Scientist: How does a nanobody grip a surface that mixes greasy side chains, polar amides and exposed backbone? That is the problem posed by the strands, loop and helix at this site on a bacterial HicB family antitoxin, from a type II toxin-antitoxin system.

The target sequence is: MSHKFTAIVQQHGPFWIGWIVEVPGVNGQGSTRRELLDSLRSALRQTLEMNRDDALAAAEPPYEQEMIEVEAP

The starting nanobody is: QVQLQESGGGLVQAGGSLRLSCAASGGDSLLLVMAWFRQAPGKAREFAAGISLVPPRTDYEDSVKGRFTISRDNAKNTMYLQMNSLKPEDTAVYYCAAVFVGYGSGSLSGVKYDYWGKGTQVTVSS

Colleague: Numbering runs sequentially along each chain, not by an antibody scheme. Every structure and binding verdict here is a prediction drawn from a modeled interface, not a measurement. Each candidate alters the nanobody and is compared with the reference, the best design so far.

Scientist: What about D to F at position 28, L to F at position 30 and S to P at position 105?

Colleague: Binder L30, in CDR1, rests against target H12 and F15 and makes a backbone hydrogen bond to Q29. D28 only grazes target F15, and S105, in CDR3, grazes G25. The combination is expected to reduce affinity. No reliable pose emerges, and the blame cannot be divided among the three.

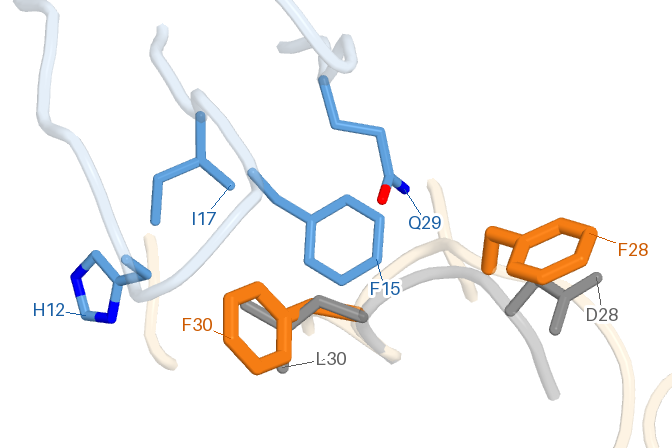
L to F at position 30 and D to F at position 28 are shown with target H12, F15, I17 and Q29, with old side chains gray, new ones orange and target residues blue. In every panel, a dashed line is a polar contact in that particular model; a bond that most other predictions lack is treated as absent in the text.

Scientist: And S to D at position 29?

Colleague: This CDR1 serine brushes target F15 and Q29. The change is predicted to be tolerated, with no real gain, so the reference stays. The aspartate settles against target Q29 and binder L53 reaches target H12, but these contacts apparently add little.

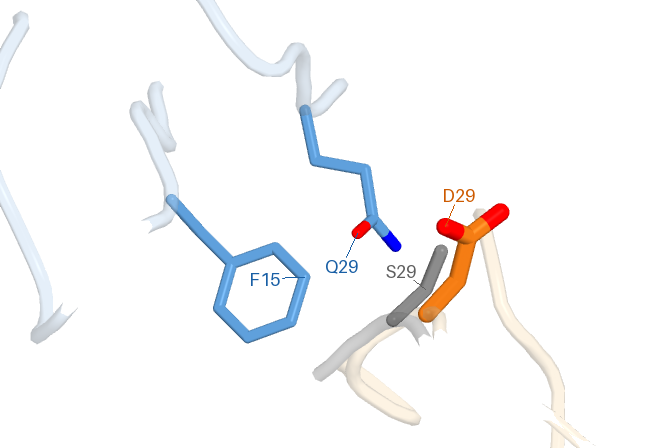
S to D at position 29 is shown with target F15 and Q29.

Scientist: How does G to D at position 106 fare?

Colleague: G106, in CDR3, lightly touches the target loop at P24 and G25. Predicted affinity is essentially unchanged, and the change is not kept. The aspartate leans on P24, which offers its charge no partner.

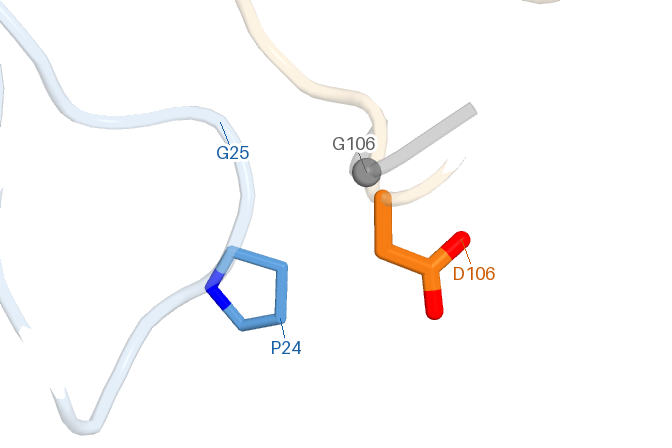
G to D at position 106 is shown with target P24 and G25.

Scientist: Suppose we take D to I at position 28.

Colleague: The aspartate, in CDR1, hardly reaches target F15. Isoleucine is predicted to be tolerated but is not adopted. It stays just as marginal, probably too distant for its greasiness to matter.

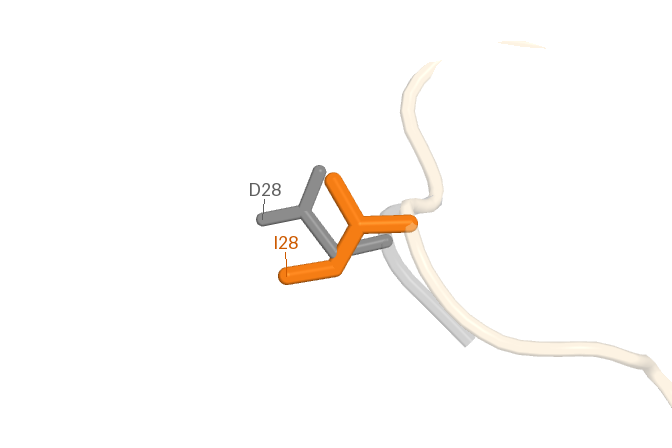
D to I at position 28 is shown, with no target residue close enough to draw.

Scientist: What of V to S at position 33, G to Q at position 102 and G to R at position 110?

Colleague: V33 in CDR1 and G110 in CDR3 have no lasting contact, while G102 in CDR3 makes a backbone hydrogen bond to target N27. Together the changes are expected to enhance affinity, and this candidate becomes the reference. Q102 keeps that bond, pairs backbone to backbone with N27 and lies against target G25. S33 skims N27, and R110 stays clear. Binder L32 also gains target N27, and L53 gains H12 and I17. Better pairing along the strand may contribute, but no single change can be credited.

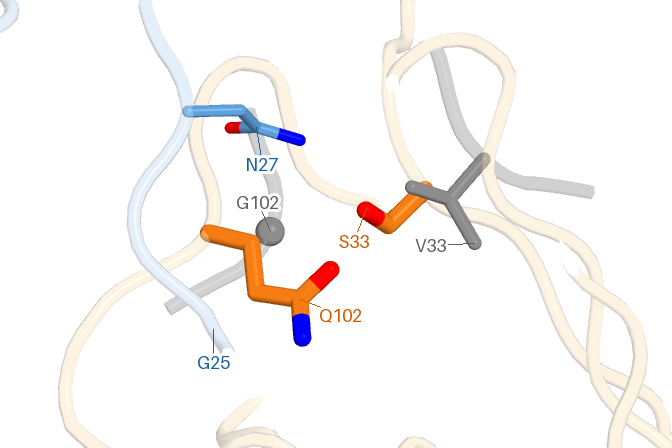
G to Q at position 102 and V to S at position 33 are shown with target G25 and N27.

Scientist: What happens with S to L at position 29?

Colleague: The serine has only light contact with target F15 and Q29. Leucine is predicted to be severely damaging, leaving no dependable pose. Since aspartate was tolerated in the earlier reference, this position may prefer a compact polar residue.

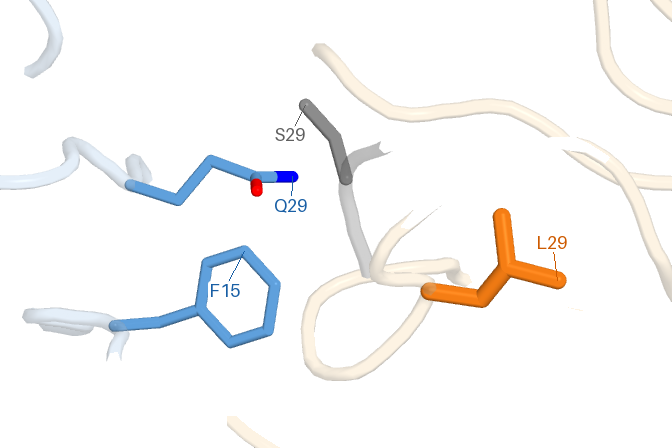
S to L at position 29, overlaid on the earlier design's pose, is shown with target F15 and Q29.

Scientist: Consider S to G at position 29, V to I at position 54 and V to L at position 101.

Colleague: S29 brushes target F15 and Q29. V54, in CDR2, sits on target I17 and W19 with a backbone hydrogen bond to N27, and V101, in CDR3, covers G28. A sharp reduction in affinity is expected, with no credible placement. Larger side chains could crowd the strands, or glycine could loosen CDR1; the effects are not separated.

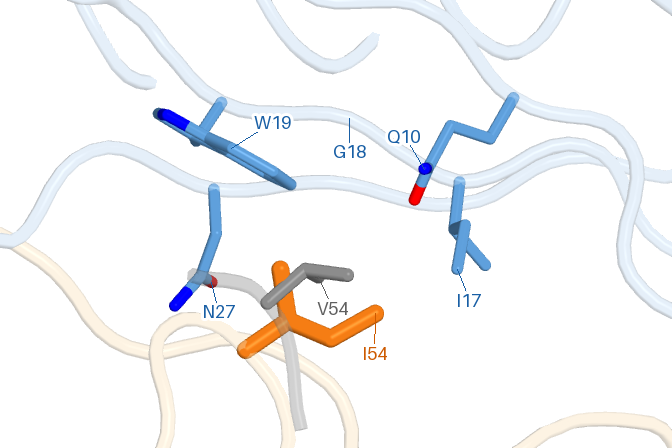
V to I at position 54 is shown with target Q10, I17, G18, W19 and N27.

Scientist: And Q to Y at position 102?

Colleague: The glutamine lies against target G25 and holds N27 through backbone hydrogen bonds. Tyrosine is predicted to be highly damaging. The pose becomes uncertain, perhaps because a rigid ring cannot fit where the backbones approach so closely.

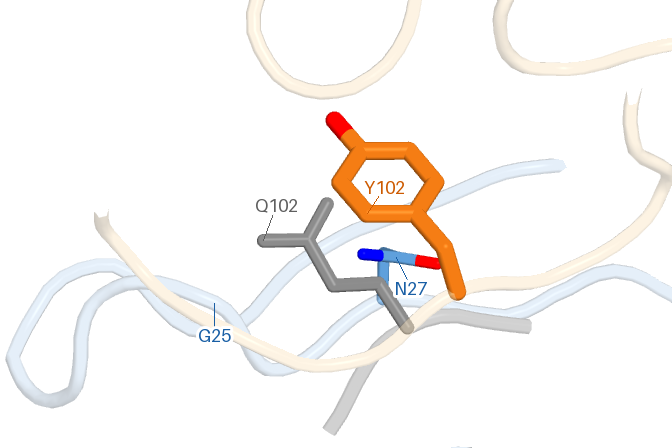
Q to Y at position 102 is shown with target G25 and N27.

Scientist: How about L to H at position 32?

Colleague: This CDR1 leucine spans target N27, G28 and Q29. Histidine is expected to reduce affinity greatly, and no convincing complex forms. Target G28 has no side chain, leaving a flat patch that leucine plausibly covers better than a polar ring.

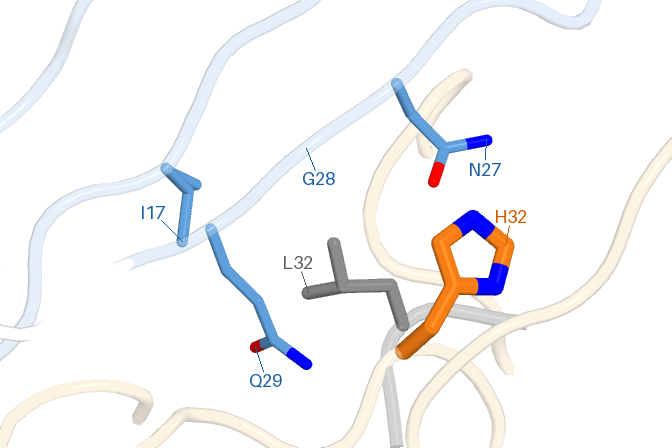
L to H at position 32 is shown with target I17, N27, G28 and Q29.

Scientist: What does P to L at position 55 do?

Colleague: P55, in CDR2, rests on target W19. The prediction is heavily damaging, without a trustworthy pose. Leucine is hydrophobic too, so proline's ring shape or its restraint on the loop may be what counts.

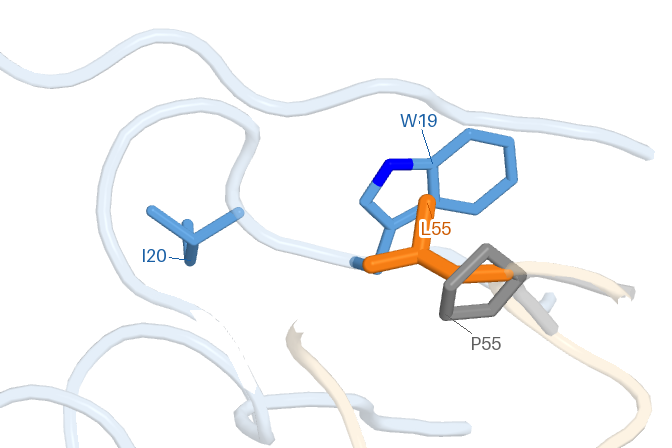
P to L at position 55, overlaid on the earlier design's pose, is shown with target W19 and I20.

Scientist: Take S to T at position 29, L to T at position 30 and P to S at position 55.

Colleague: S29 grazes target F15 and Q29, L30 covers H12 and F15 while bonding to Q29, and P55 meets W19. Expected affinity falls steeply, and the placement is unresolved. Two nonpolar contacts give way to small hydroxyl residues, a plausible cost, though none of the changes is isolated.

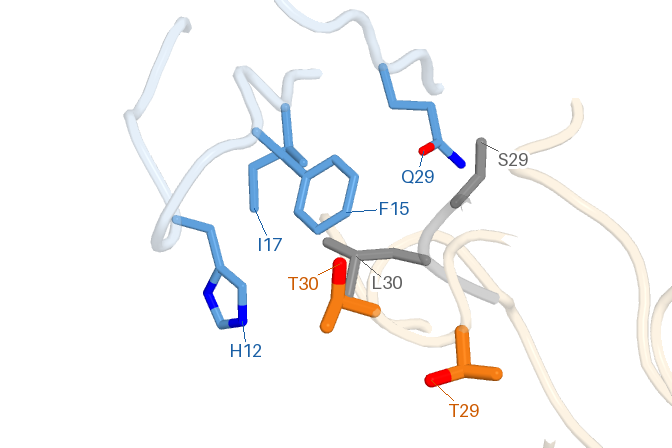
L to T at position 30 and S to T at position 29, overlaid on the earlier design's pose, are shown with target H12, F15, I17 and Q29.

Scientist: And P to M at position 55?

Colleague: The proline's partner is again target W19. Methionine is predicted to be very damaging, with no reliable pose. Even a flexible greasy chain does not substitute, supporting the inference that proline's geometry matters.

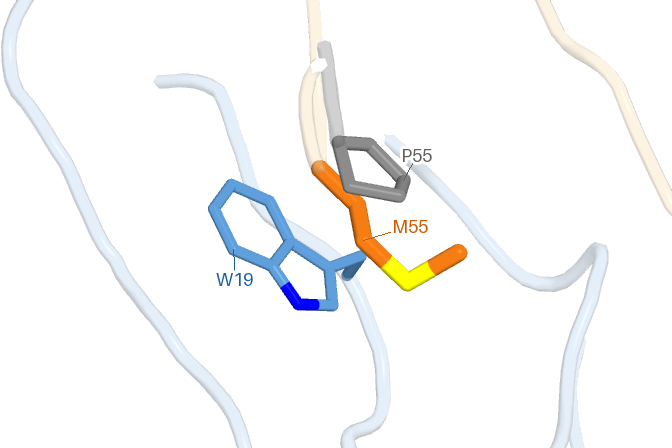
P to M at position 55 is shown with target W19.

Scientist: What about Q to N at position 102?

Colleague: Q102 contacts target G25 and pairs with the N27 backbone. Shortening it is expected to reduce affinity substantially. Asparagine keeps the backbone bonds and adds hydrogen bonds to N27 and the G25 backbone, while binder R110 gains a salt bridge to target D54. However, the packing on G25 goes, binder L53 loses target H12 and I17, and framework N74 loses H12. The nanobody may shift, sacrificing packing that the new polar contacts cannot repay.

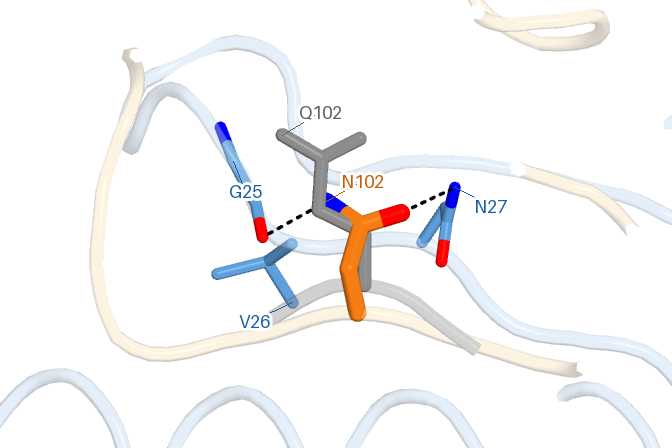
Q to N at position 102 is shown with target G25, V26 and N27.

Scientist: How does F to E at position 100 compare?

Colleague: F100, in CDR3, makes a backbone hydrogen bond to target Q29. Glutamate is predicted to be advantageous and joins the reference. It makes the same bond and nothing new, so the contacts do not explain the gain.

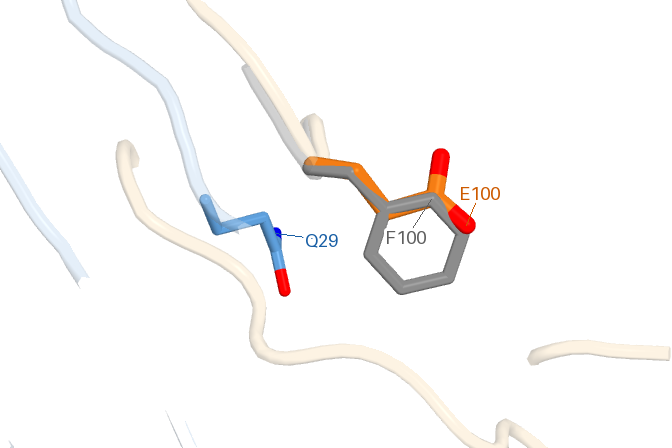
F to E at position 100 is shown with target Q29.

Scientist: Suppose D to F at position 28, L to H at position 30 and V to N at position 54.

Colleague: D28 skims target F15, and L30 covers H12 and F15 and bonds to Q29. V54 lies across target I17, G18 and W19 and bonds to N27. This set is predicted to be severely damaging, and no pose is dependable. Polar groups on those largely nonpolar patches could be responsible, but the share of each change is unknown.

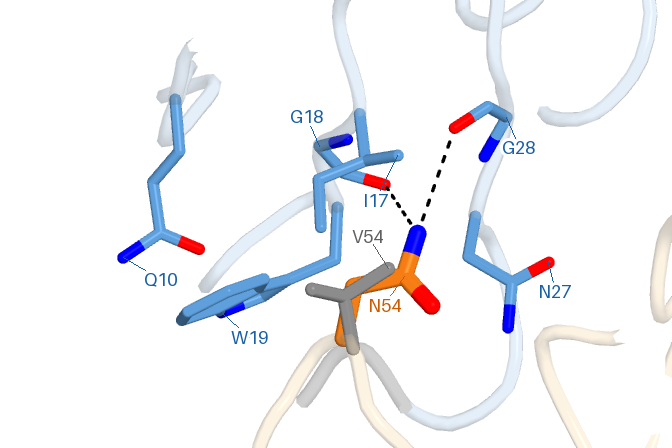
V to N at position 54 is shown with target Q10, I17, G18, W19, N27 and G28.

Scientist: What of S to G at position 33, Y to F at position 103 and G to D at position 106?

Colleague: S33 brushes target N27, and G106 brushes P24 and G25. Y103, in CDR3, pairs with the target G25 backbone and lies against helical A43, Q46 and M50. The candidate is expected to reduce affinity and is set aside. F103 keeps those contacts, D106 leans on P24, and G33 loses touch. Binder Q102 trades its G25 packing for more contact with N27. Aspartate alone was tolerated earlier, so the missing hydroxyls at 33 and 103 are suspects, though unproven.

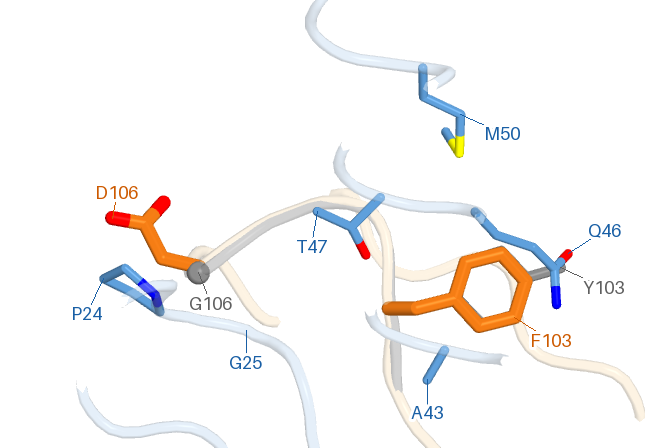
Y to F at position 103 and G to D at position 106 are shown with target P24, G25, A43, Q46, T47 and M50.

Scientist: And L to T at position 32, P to I at position 56 and S to I at position 105?

Colleague: L32 spans target N27, G28 and Q29, P56 in CDR2 has no persistent contact now, and S105 grazes P24 and G25. A large loss of affinity is expected, with the pose in doubt. Losing L32 may suffice, as the histidine result suggests, but the other changes could contribute.

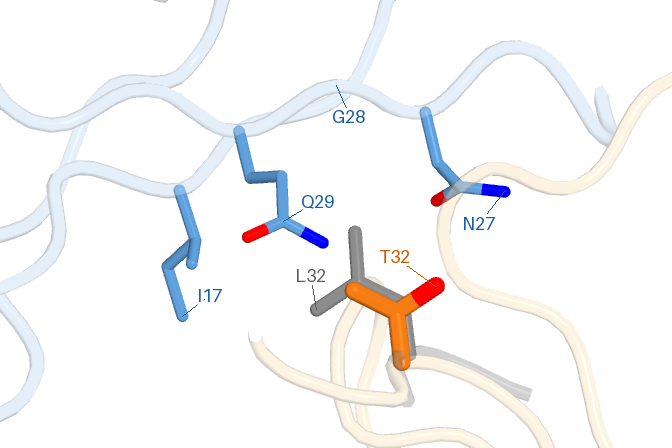
L to T at position 32 is shown with target I17, N27, G28 and Q29.

Scientist: What about S to T at position 52?

Colleague: This CDR2 serine just reaches target N27. Threonine is expected to enhance affinity, making this candidate the reference. It has no steady target contact, so any benefit is probably indirect, perhaps from its branched side chain steadying the loop.

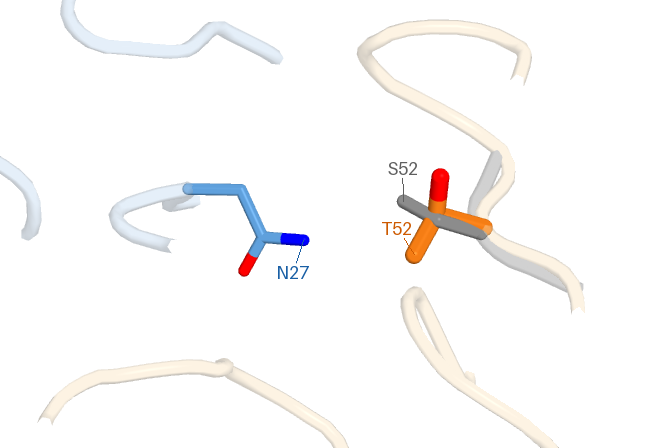
S to T at position 52 is shown with target N27.

Scientist: Which design comes out best overall?

Colleague: That one, carrying S33, T52, E100, Q102 and R110. Its predicted affinity is far better than the start's, although confidence in the modeled interface is only moderate.

Its sequence is: QVQLQESGGGLVQAGGSLRLSCAASGGDSLLLSMAWFRQAPGKAREFAAGITLVPPRTDYEDSVKGRFTISRDNAKNTMYLQMNSLKPEDTAVYYCAAVEVQYGSGSLSRVKYDYWGKGTQVTVSS

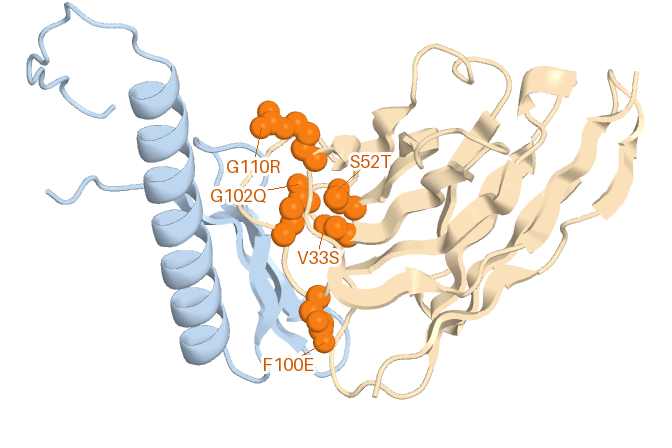
The final complex shows the target in pale blue and the binder in pale orange, with side chains that differ from the start as orange spheres.

Scientist: So what does this target want from a binder?

Colleague: The predictions favor well-fitted nonpolar side chains over its strands: binder L30 on target H12 and F15, L32 across N27 to Q29, L53 on H12 and I17, V54 on I17 to W19, P55 on W19, and V101 on G28. Single changes support leucine at 32 and proline at 55 most directly.

They also favor backbone hydrogen bonds from CDR3, with binder E100 meeting target Q29, Q102 meeting N27, Y103 meeting G25 and G104 meeting T47. The Y103 ring covers the helix, and S33 bonds to N27. Glutamine suits position 102 better than asparagine or tyrosine, while glutamate at 100 and threonine at 52 help without an evident new contact.

The predictions argue against leucine at 29, replacing P55, putting polar residues on the nonpolar patches, and gaining hydrogen bonds at the expense of packing.